# Side-chain swaps in an antibody Fv modelled against a DUF4828 protein

The target is a DUF4828 domain-containing protein from Pediococcus claussenii.

Target sequence: MHIISIEGVLHMVWRRISLNKLFSENRTEEAPEPVSPFFYAGTWVYQDNSTNRKHQFEIQPNYDVYLDKQLIKTQVESVTPSRLILIDNFGFKIVIRTNGRSPISIFDEANDETYAIIDSL

Starting Fv, with each chain numbered sequentially: VH: EVQLVESGGGLVQPDGSLRLSCAVSGYSITSYVYWNWIRQAPGKGLEWVASVDSEGDADYNPSVKGRITISRDDSKNTFYLQMNSLRAEDTAVYYCARDAYGQPPGILIVWGQGTLVTVSS VL: DIQLTQSPSSLSASVGDRVTITCRASQSISNVGVNYLNWYQQKPGKAPKLLIYAASYLQSGVPSRFSGSGSGTDFTLTISSLQPEDFATYYCQQYRKNRLTFGQGTKVEIK

Modelled complex:
Amino acid sequence: MHIISIEGVLHMVWRRISLNKLFSENRTEEAPEPVSPFFYAGTWVYQDNSTNRKHQFEIQPNYDVYLDKQLIKTQVESVTPSRLILIDNFGFKIVIRTNGRSPISIFDEANDETYAIIDSL
Amino acid sequence: EVQLVESGGGLVQPDGSLRLSCAVSGYSITSYVYWNWIRQAPGKGLEWVASVDSEGDADYNPSVKGRITISRDDSKNTFYLQMNSLRAEDTAVYYCARDAYGQPPGILIVWGQGTLVTVSS
Amino acid sequence: DIQLTQSPSSLSASVGDRVTITCRASQSISNVGVNYLNWYQQKPGKAPKLLIYAASYLQSGVPSRFSGSGSGTDFTLTISSLQPEDFATYYCQQYRKNRLTFGQGTKVEIK
Repeated sequence: MHIISIEGVLHMVWRRISLNKLFSENRTEEAPEPVSPFFYAGTWVYQDNSTNRKHQFEIQPNYDVYLDKQLIKTQVESVTPSRLILIDNFGFKIVIRTNGRSPISIFDEANDETYAIIDSL
Repeated sequence: EVQLVESGGGLVQPDGSLRLSCAVSGYSITSYVYWNWIRQAPGKGLEWVASVDSEGDADYNPSVKGRITISRDDSKNTFYLQMNSLRAEDTAVYYCARDAYGQPPGILIVWGQGTLVTVSS
Repeated sequence: DIQLTQSPSSLSASVGDRVTITCRASQSISNVGVNYLNWYQQKPGKAPKLLIYAASYLQSGVPSRFSGSGSGTDFTLTISSLQPEDFATYYCQQYRKNRLTFGQGTKVEIK
């Protein structure tokens, strides 16, 4: 379900996806290029220190997200080199932050918890 | 137009030291990309040497085992390769390269023209 | 480290021929539908030039006669109709994690 207005954030997400299909790096210093759908893709391992359980957070190129191989229904709110913001069916954010090259943490607003990414598969 | 220009190559005695520079124009070195050194011995293939990210974190080829340090000077829009304890096998053309913005690290899209380092007694 | 082995090491072909170069990785370099393999062209005395990224995506400005395919451990670069300017050495390169490795190269000579 899309929570984003068509003239607002949905247009921003759509434009980022369209620019990523070009995969062009021949631009000058004027503007940053959009983030490729491959940028966040991967299987990211974090540990919930309150339970000592490890979890696998899988992000696919289409931004489908799986937690421990179970699909989490989300919508993309924002994609930048520094973070990916997803909105779940209840309106809570899931924020994946990067160091500019790869994911390093996951913030789960519903639980008010930030998890460090400790490995990737 | 993004340009990378290597300098600092030349003839050096075994066990000597040399600092290579990669001057970047048309693009900010503080951008969310990797900055890389790749070398090619005469008549041989390509070998990755080192990379540094936007936060100054570096990765090295194990073959250079602490003899080589990559660094950056954001005020000069330049990154460096400090090479110590040089050996004959370090003789190569050294290229600097930038990876692709908004992609997983390791897509080397912009290259300098190279600088030759010759290690001989 | 992930080793990449290219085949053949060299080849000679005529203008107009279809040329195929293979790259085999010592372990899978695919994950979540992403293939972490690039192809580069290098002409004598010049820096390498990116042709293909993510196994099959053509870099901007690269002629459409170049294409890439494969997944897992086996990858292919194809030149559908060889041109005189395609005389070069071709390298595959993996970027599955933070240690980049290159194939040993394939030299393509035009008859």

All structures and binding outcomes here come from computational prediction, not from measurement.

## Heavy-chain contacts with target Pro81, Ser36 and Arg101

Design 1 applies heavy Y32N and Y101F to the starting Fv, the initial incumbent. Heavy Tyr32, in CDR-H1, rests on target Pro81 and Gly100, while heavy Tyr101, in CDR-H3, meets target Pro32, Glu33 and Pro81. The pair is predicted to destabilize the complex greatly, and no reliable binding arrangement emerges. Small, polar asparagine may cover this patch poorly, although the hydroxyl lost at heavy 101 could also matter.

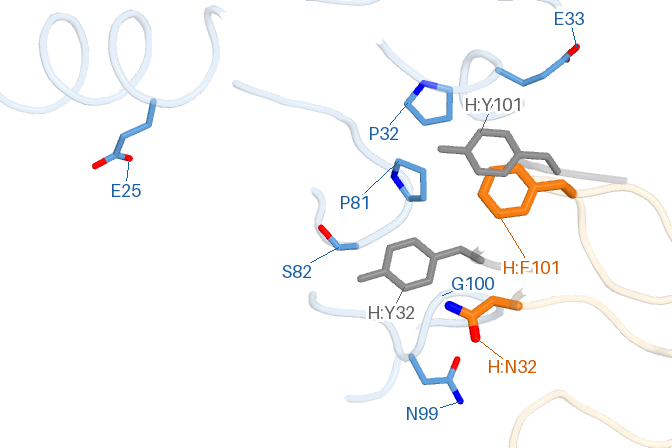
Heavy Y32N and Y101F near target Pro32, Glu33, Pro81 and Gly100, with old side chains gray, new ones orange and target residues blue. Each close-up shows one of several predicted models, with close polar atoms joined by dashes; some don't hold up in repeat predictions, and the text doesn't count them.

Design 2 combines heavy D53E and Q103W. Heavy Asp53, in CDR-H2, forms a salt bridge with target Arg101, and heavy Gln103 hydrogen-bonds to target Ser36. Computed binding goes down, and the placement of the Fv becomes uncertain. Glutamate keeps the charge but may overreach, while tryptophan may be too bulky to stand in for the amide.

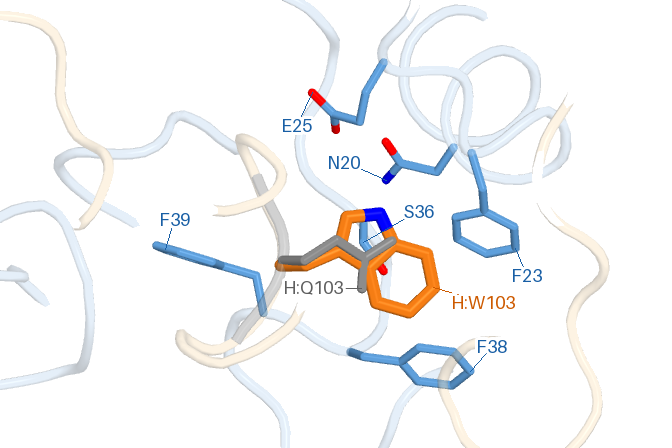
Heavy Q103W, overlaid on the earlier pose, near target Ser36, Phe38 and Phe39.

Design 3 pairs heavy D53E with heavy P105K, so both swaps alter residues lying against target Arg101. The predicted effect is strongly negative. The new contacts cannot be assigned, but lysine would plausibly repel the arginine, and losing proline may loosen CDR-H3.

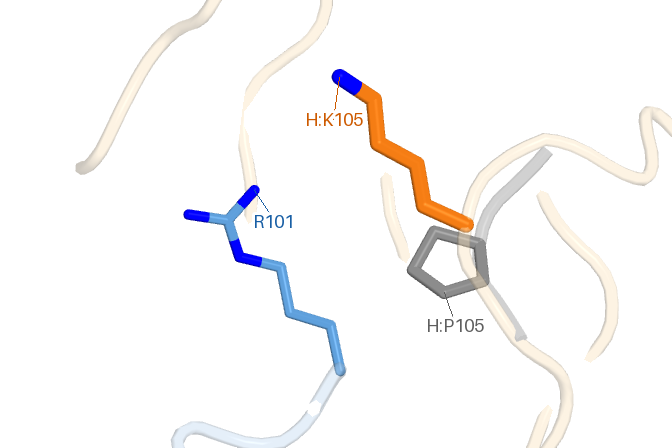
Heavy P105K, overlaid on the earlier pose, beside target Arg101.

## Light-chain contacts and the margins of the site

Design 4 carries heavy D57P and light V32T. Heavy Asp57 only grazes target Arg101, whereas light Val32, in CDR-L1, sits on target Ala41, Gly42 and Glu58. This design is expected to be a weaker binder, and its orientation is unresolved. Threonine may bring an unsatisfied hydroxyl into a nonpolar contact, or proline may distort CDR-H2.

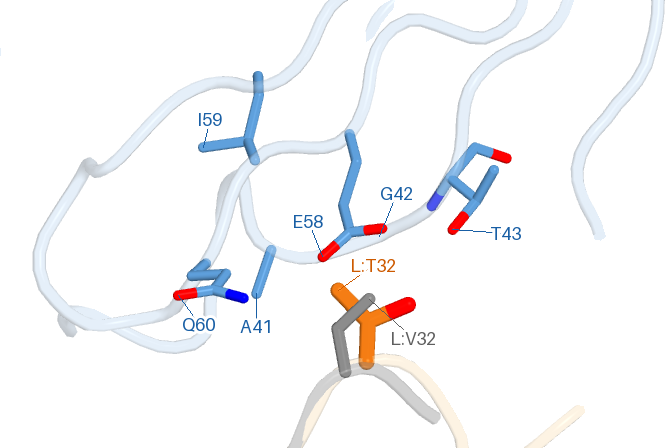
Light V32T, overlaid on the earlier pose, near target Ala41, Gly42 and Glu58.

Design 5 introduces heavy I109R and light R96L. Heavy Ile109 has no lasting contact with the target, and light Arg96, in CDR-L3, hydrogen-bonds to the backbone of target Leu121. The swaps are predicted to be very harmful, leaving no dependable model of the complex. Leucine cannot make that hydrogen bond, and a new charge at heavy 109 might unsettle the base of CDR-H3.

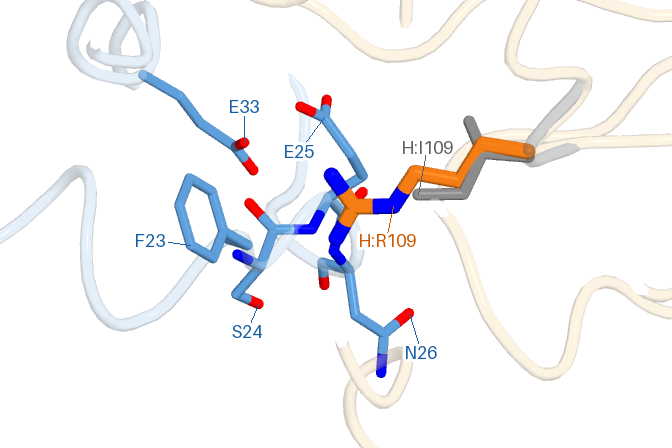
Heavy I109R, overlaid on the earlier pose, near target Phe23, Glu25 and Glu33.

Design 6 makes heavy R98Y, at the start of CDR-H3, and light Y53L, in the framework. Neither original residue touches the target consistently. Computed binding falls steeply, with no well-defined arrangement. Direct contacts do not explain this; the two residues may instead support the loops.

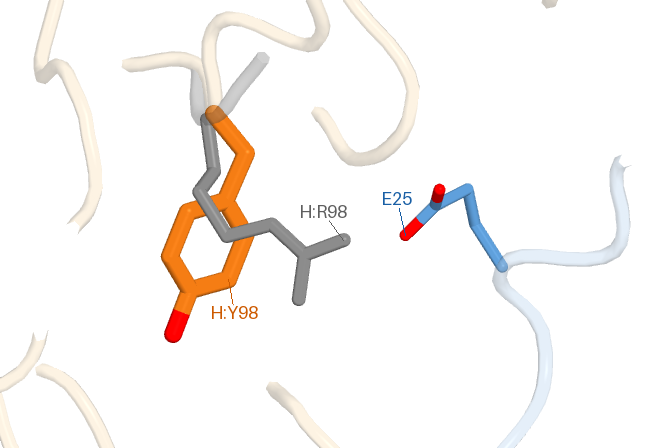
Heavy R98Y, overlaid on the earlier pose, with target Glu25.

## Heavy-chain loops facing target Asn99 to Arg101 and Ser36

Design 7 joins heavy T30S with heavy D53N. Heavy Thr30 makes no steady contact, while heavy Asp53 holds its salt bridge to target Arg101. A large destabilization is predicted, and the Fv cannot be placed with confidence. Removing the charge may be costly while this salt bridge is in use, though T30S could contribute.

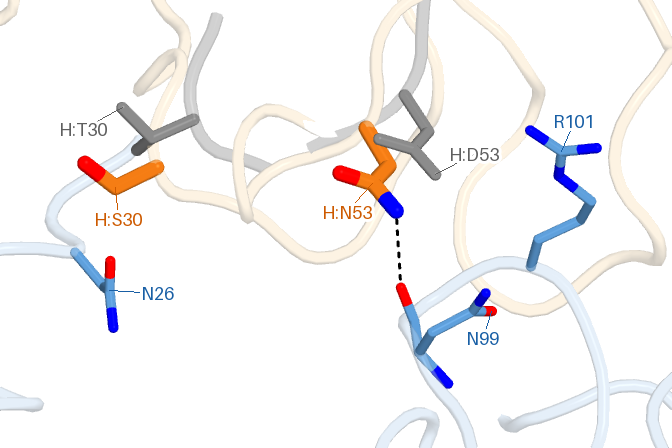
Heavy D53N and T30S near target Asn26, Asn99 and Arg101.

Design 8 brings in heavy Y32L and D99E. Heavy Tyr32 covers target Pro81 and Gly100, and heavy Asp99, in CDR-H3, has no regular partner on the target. The pair is predicted to stabilize the complex, and this design becomes the incumbent. The Fv shifts on the target, with heavy Leu32 against target Gly100 and heavy Glu99 still lacking a steady contact. Leucine, smaller than tyrosine but greasier than asparagine, may allow a closer fit, yet neither swap can be credited alone.

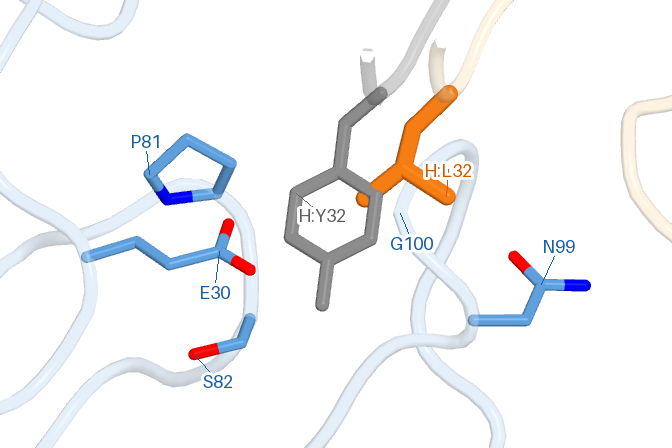
Heavy Y32L near target Pro81, Ser82, Asn99 and Gly100.

Design 9 tests heavy G102M with light K97Q. Heavy Gly102 makes a backbone-to-backbone hydrogen bond with target Ser36, and light Lys97 brushes target Ser120 and Leu121. The design is expected to be a much weaker binder, and its contacts are indeterminate. A side chain at heavy 102 may crowd the close backbone approach or disfavor a turn that glycine permits. The lost lysine charge may add to the cost.

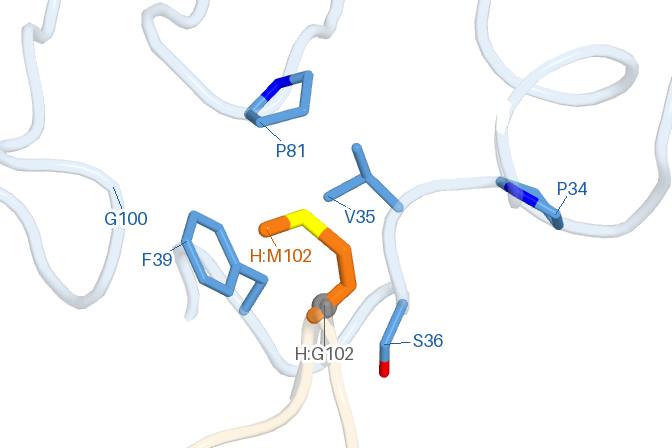
Heavy G102M near target Val35, Ser36, Phe39 and Pro81.

## The light-chain loops and the tip of CDR-H3

Design 10 changes CDR-L1 through light N31D and Y36R. Light Asn31 hydrogen-bonds to the backbone of target Leu121, and light Tyr36 hardly reaches target Ala41. Computed binding goes up, so both swaps pass into the new incumbent. Light Asp31 now lies on target Gly42 and hydrogen-bonds to both the backbone and side chain of target Thr43, while light Arg36 bonds to the backbone of target Ala41. Elsewhere, light Lys97 gains a salt bridge with target Asp119, and heavy Leu32 reaches target Pro81. An acceptor and a long donor probably complement the exposed polar groups at this strand edge.

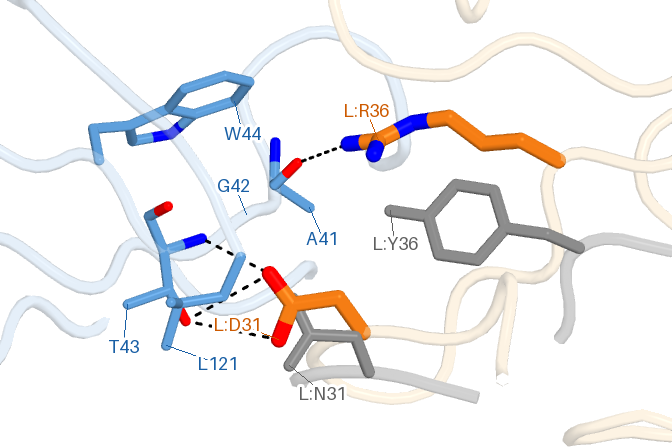
Light N31D and Y36R near target Ala41, Gly42, Thr43 and Leu121.

Design 11 revisits those positions with light D31Y and R36S, replacing the partners of target Thr43 and Ala41. The predicted effect is negative. Light Tyr31 keeps only the packing on target Gly42, light Ser36 makes no steady contact, and light Val32 loses target Ala41 and Glu58. The missing hydrogen bonds probably help hold the whole loop in place.

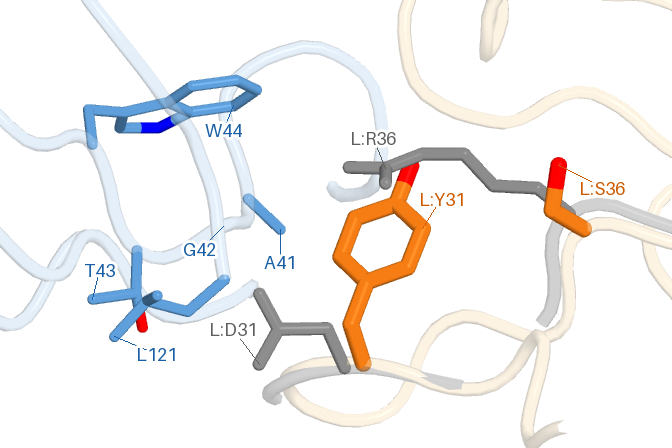
Light D31Y and R36S near target Ala41, Gly42 and Thr43.

Design 12 combines heavy G102Y and light R96V. Heavy Gly102 retains its backbone bond to target Ser36, while light Arg96 now only skims target Ser120 and Leu121. These swaps are predicted to be severely harmful. Heavy Tyr102 preserves the bond and adds packing on target Glu33, Val35 and Pro81, but light Val96 is out of contact and heavy Glu99 loses the contact it has by now made with target Arg101. The added bulk may displace CDR-H3, or light Arg96 may matter more than its faint contacts suggest.

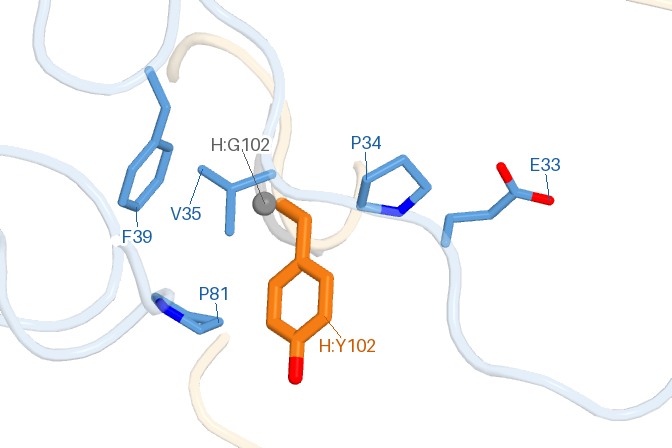
Heavy G102Y near target Glu33, Val35 and Pro81.

## Residues around target Asn99, Arg101 and Phe38

Design 13 applies heavy D53N and light I29V. In the incumbent, heavy Asp53 no longer pairs with target Arg101 and merely grazes target Asn99; light Ile29 has no steady contact. The pair is predicted to be helpful and is carried forward. Heavy Asn53 hydrogen-bonds to the backbone of target Asn99, light Val29 stays out of contact, and heavy Leu32 loses target Pro81. Unlike in design 7, there is no salt bridge to sacrifice, so an amide that can donate a hydrogen bond may now suit the position. A contribution from I29V remains possible.

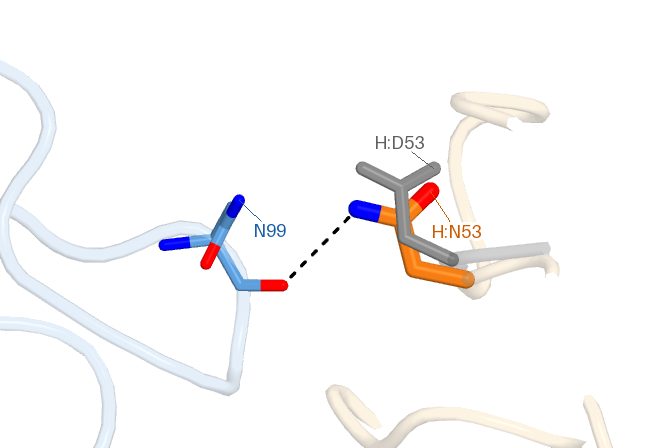
Heavy D53N beside target Asn99.

Design 14 makes heavy S51I and light Y95F. Heavy Ser51 hydrogen-bonds to target Arg101, and light Tyr95 lies against the same arginine. Computed binding drops sharply. Light Phe95 keeps its contact, but heavy Ile51 scarcely meets the arginine. Heavy Leu32 loses target Ser82 and Asn99, and heavy Tyr34 also loses Asn99, although heavy Gln103 and Pro104 gain target Ser36 and Phe39, respectively. A branched, nonpolar side chain in place of the serine hydroxyl probably disrupts the pocket around the arginine.

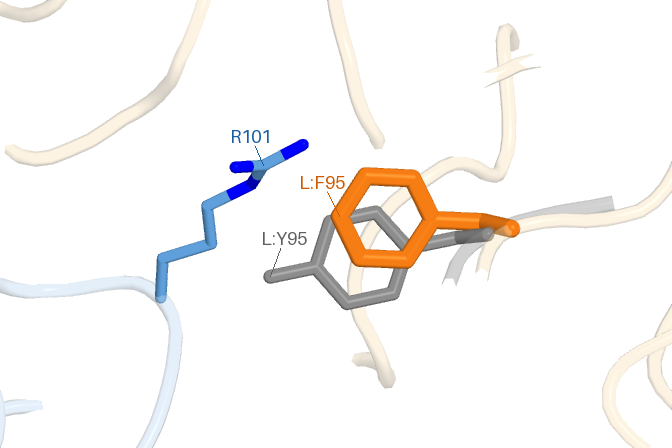
Light Y95F beside target Arg101.

Design 15 carries heavy P104V and light L100I. Heavy Pro104 rests on target Phe38, and light Leu100 is at the fringe of target Arg101. The swaps are predicted to be harmless but bring no clear gain, so the incumbent stands. Both new residues keep the old contacts, as might be expected of similar nonpolar groups. Heavy Gln103 gains a hydrogen bond to target Ser36 while heavy Asn36 loses its bond to target Arg101, changes that may offset each other.

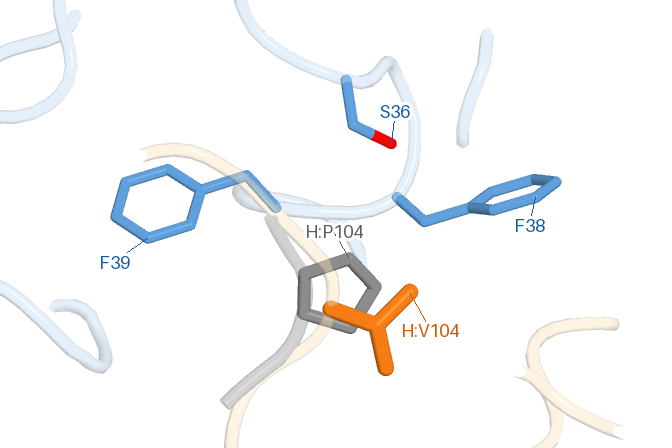
Heavy P104V near target Ser36, Phe38 and Phe39.

Design 16 pairs heavy Y101L with light Y95F, whose tyrosines contact target Pro81 and Arg101, respectively. Computed binding is essentially unchanged, and the incumbent is retained. Heavy Leu101 covers target Pro81 and Gly100, light Phe95 stays on target Arg101, and heavy Asn36 again loses its hydrogen bond. Neither hydroxyl appears essential here, which points to heavy S51I as the likelier cause of the loss in design 14.

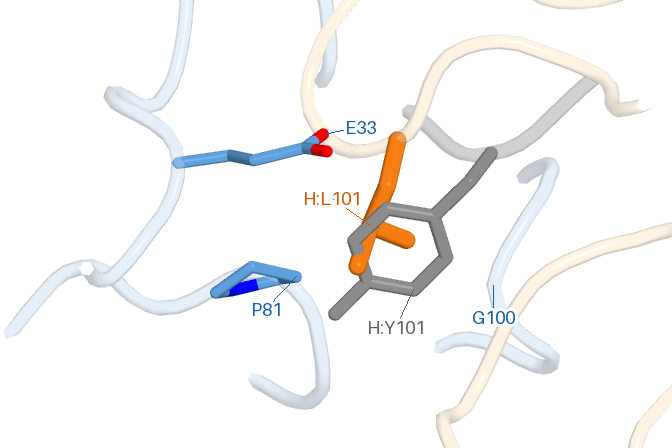
Heavy Y101L near target Glu33, Pro81 and Gly100.

## The complete interface

Design 13 is the best overall and is expected to be a much stronger binder than the starting Fv, with a confidently modelled interface. It carries heavy Y32L, D53N and D99E, and light I29V, N31D and Y36R.

Its sequence: VH: EVQLVESGGGLVQPDGSLRLSCAVSGYSITSLVYWNWIRQAPGKGLEWVASVNSEGDADYNPSVKGRITISRDDSKNTFYLQMNSLRAEDTAVYYCAREAYGQPPGILIVWGQGTLVTVSS VL: DIQLTQSPSSLSASVGDRVTITCRASQSVSDVGVNRLNWYQQKPGKAPKLLIYAASYLQSGVPSRFSGSGSGTDFTLTISSLQPEDFATYYCQQYRKNRLTFGQGTKVEIK

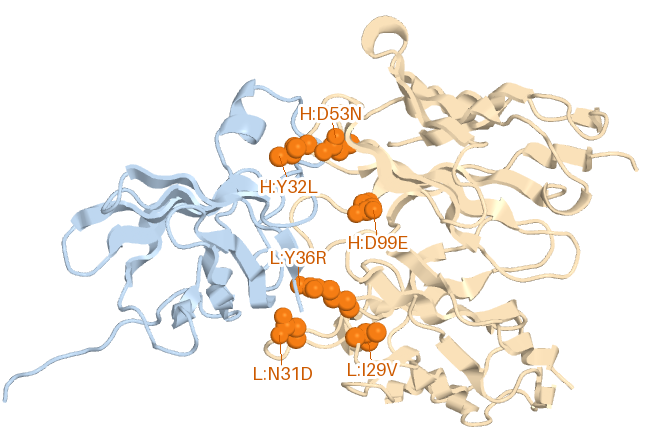
The whole final complex, with the target pale blue, the binder pale orange and side chains that differ from the start shown as orange spheres.

The predictions favor enclosing target Arg101 with acidic and polar groups. Heavy Asp59 and Glu99 supply salt bridges, heavy Asn36, heavy Ser51 and light Asn98 supply hydrogen bonds, and heavy Tyr34, heavy Pro105 and light Tyr95 pack around it. Alongside, they favor a medium-sized nonpolar side chain at heavy 32 and, once its salt bridge is gone, an amide at heavy 53 for the backbone of target Asn99.

At target Ala41 to Thr43, the models prefer an acceptor at light 31, a long donor at light 36 and valine at light 32, while light Lys97 pairs with target Asp119. Target Phe38 takes nonpolar packing from heavy Pro104, light Val34 and light Tyr57. Heavy 104 tolerates valine, and heavy 101, on target Pro81, tolerates leucine.

Because every swap comes with a partner, the cautions are inferences. The predictions favor keeping glycine at heavy 102 and arginine at light 96, avoiding bulk at heavy 51 and positive charge beside target Arg101, and taking care with residues that may support the loops without touching the target.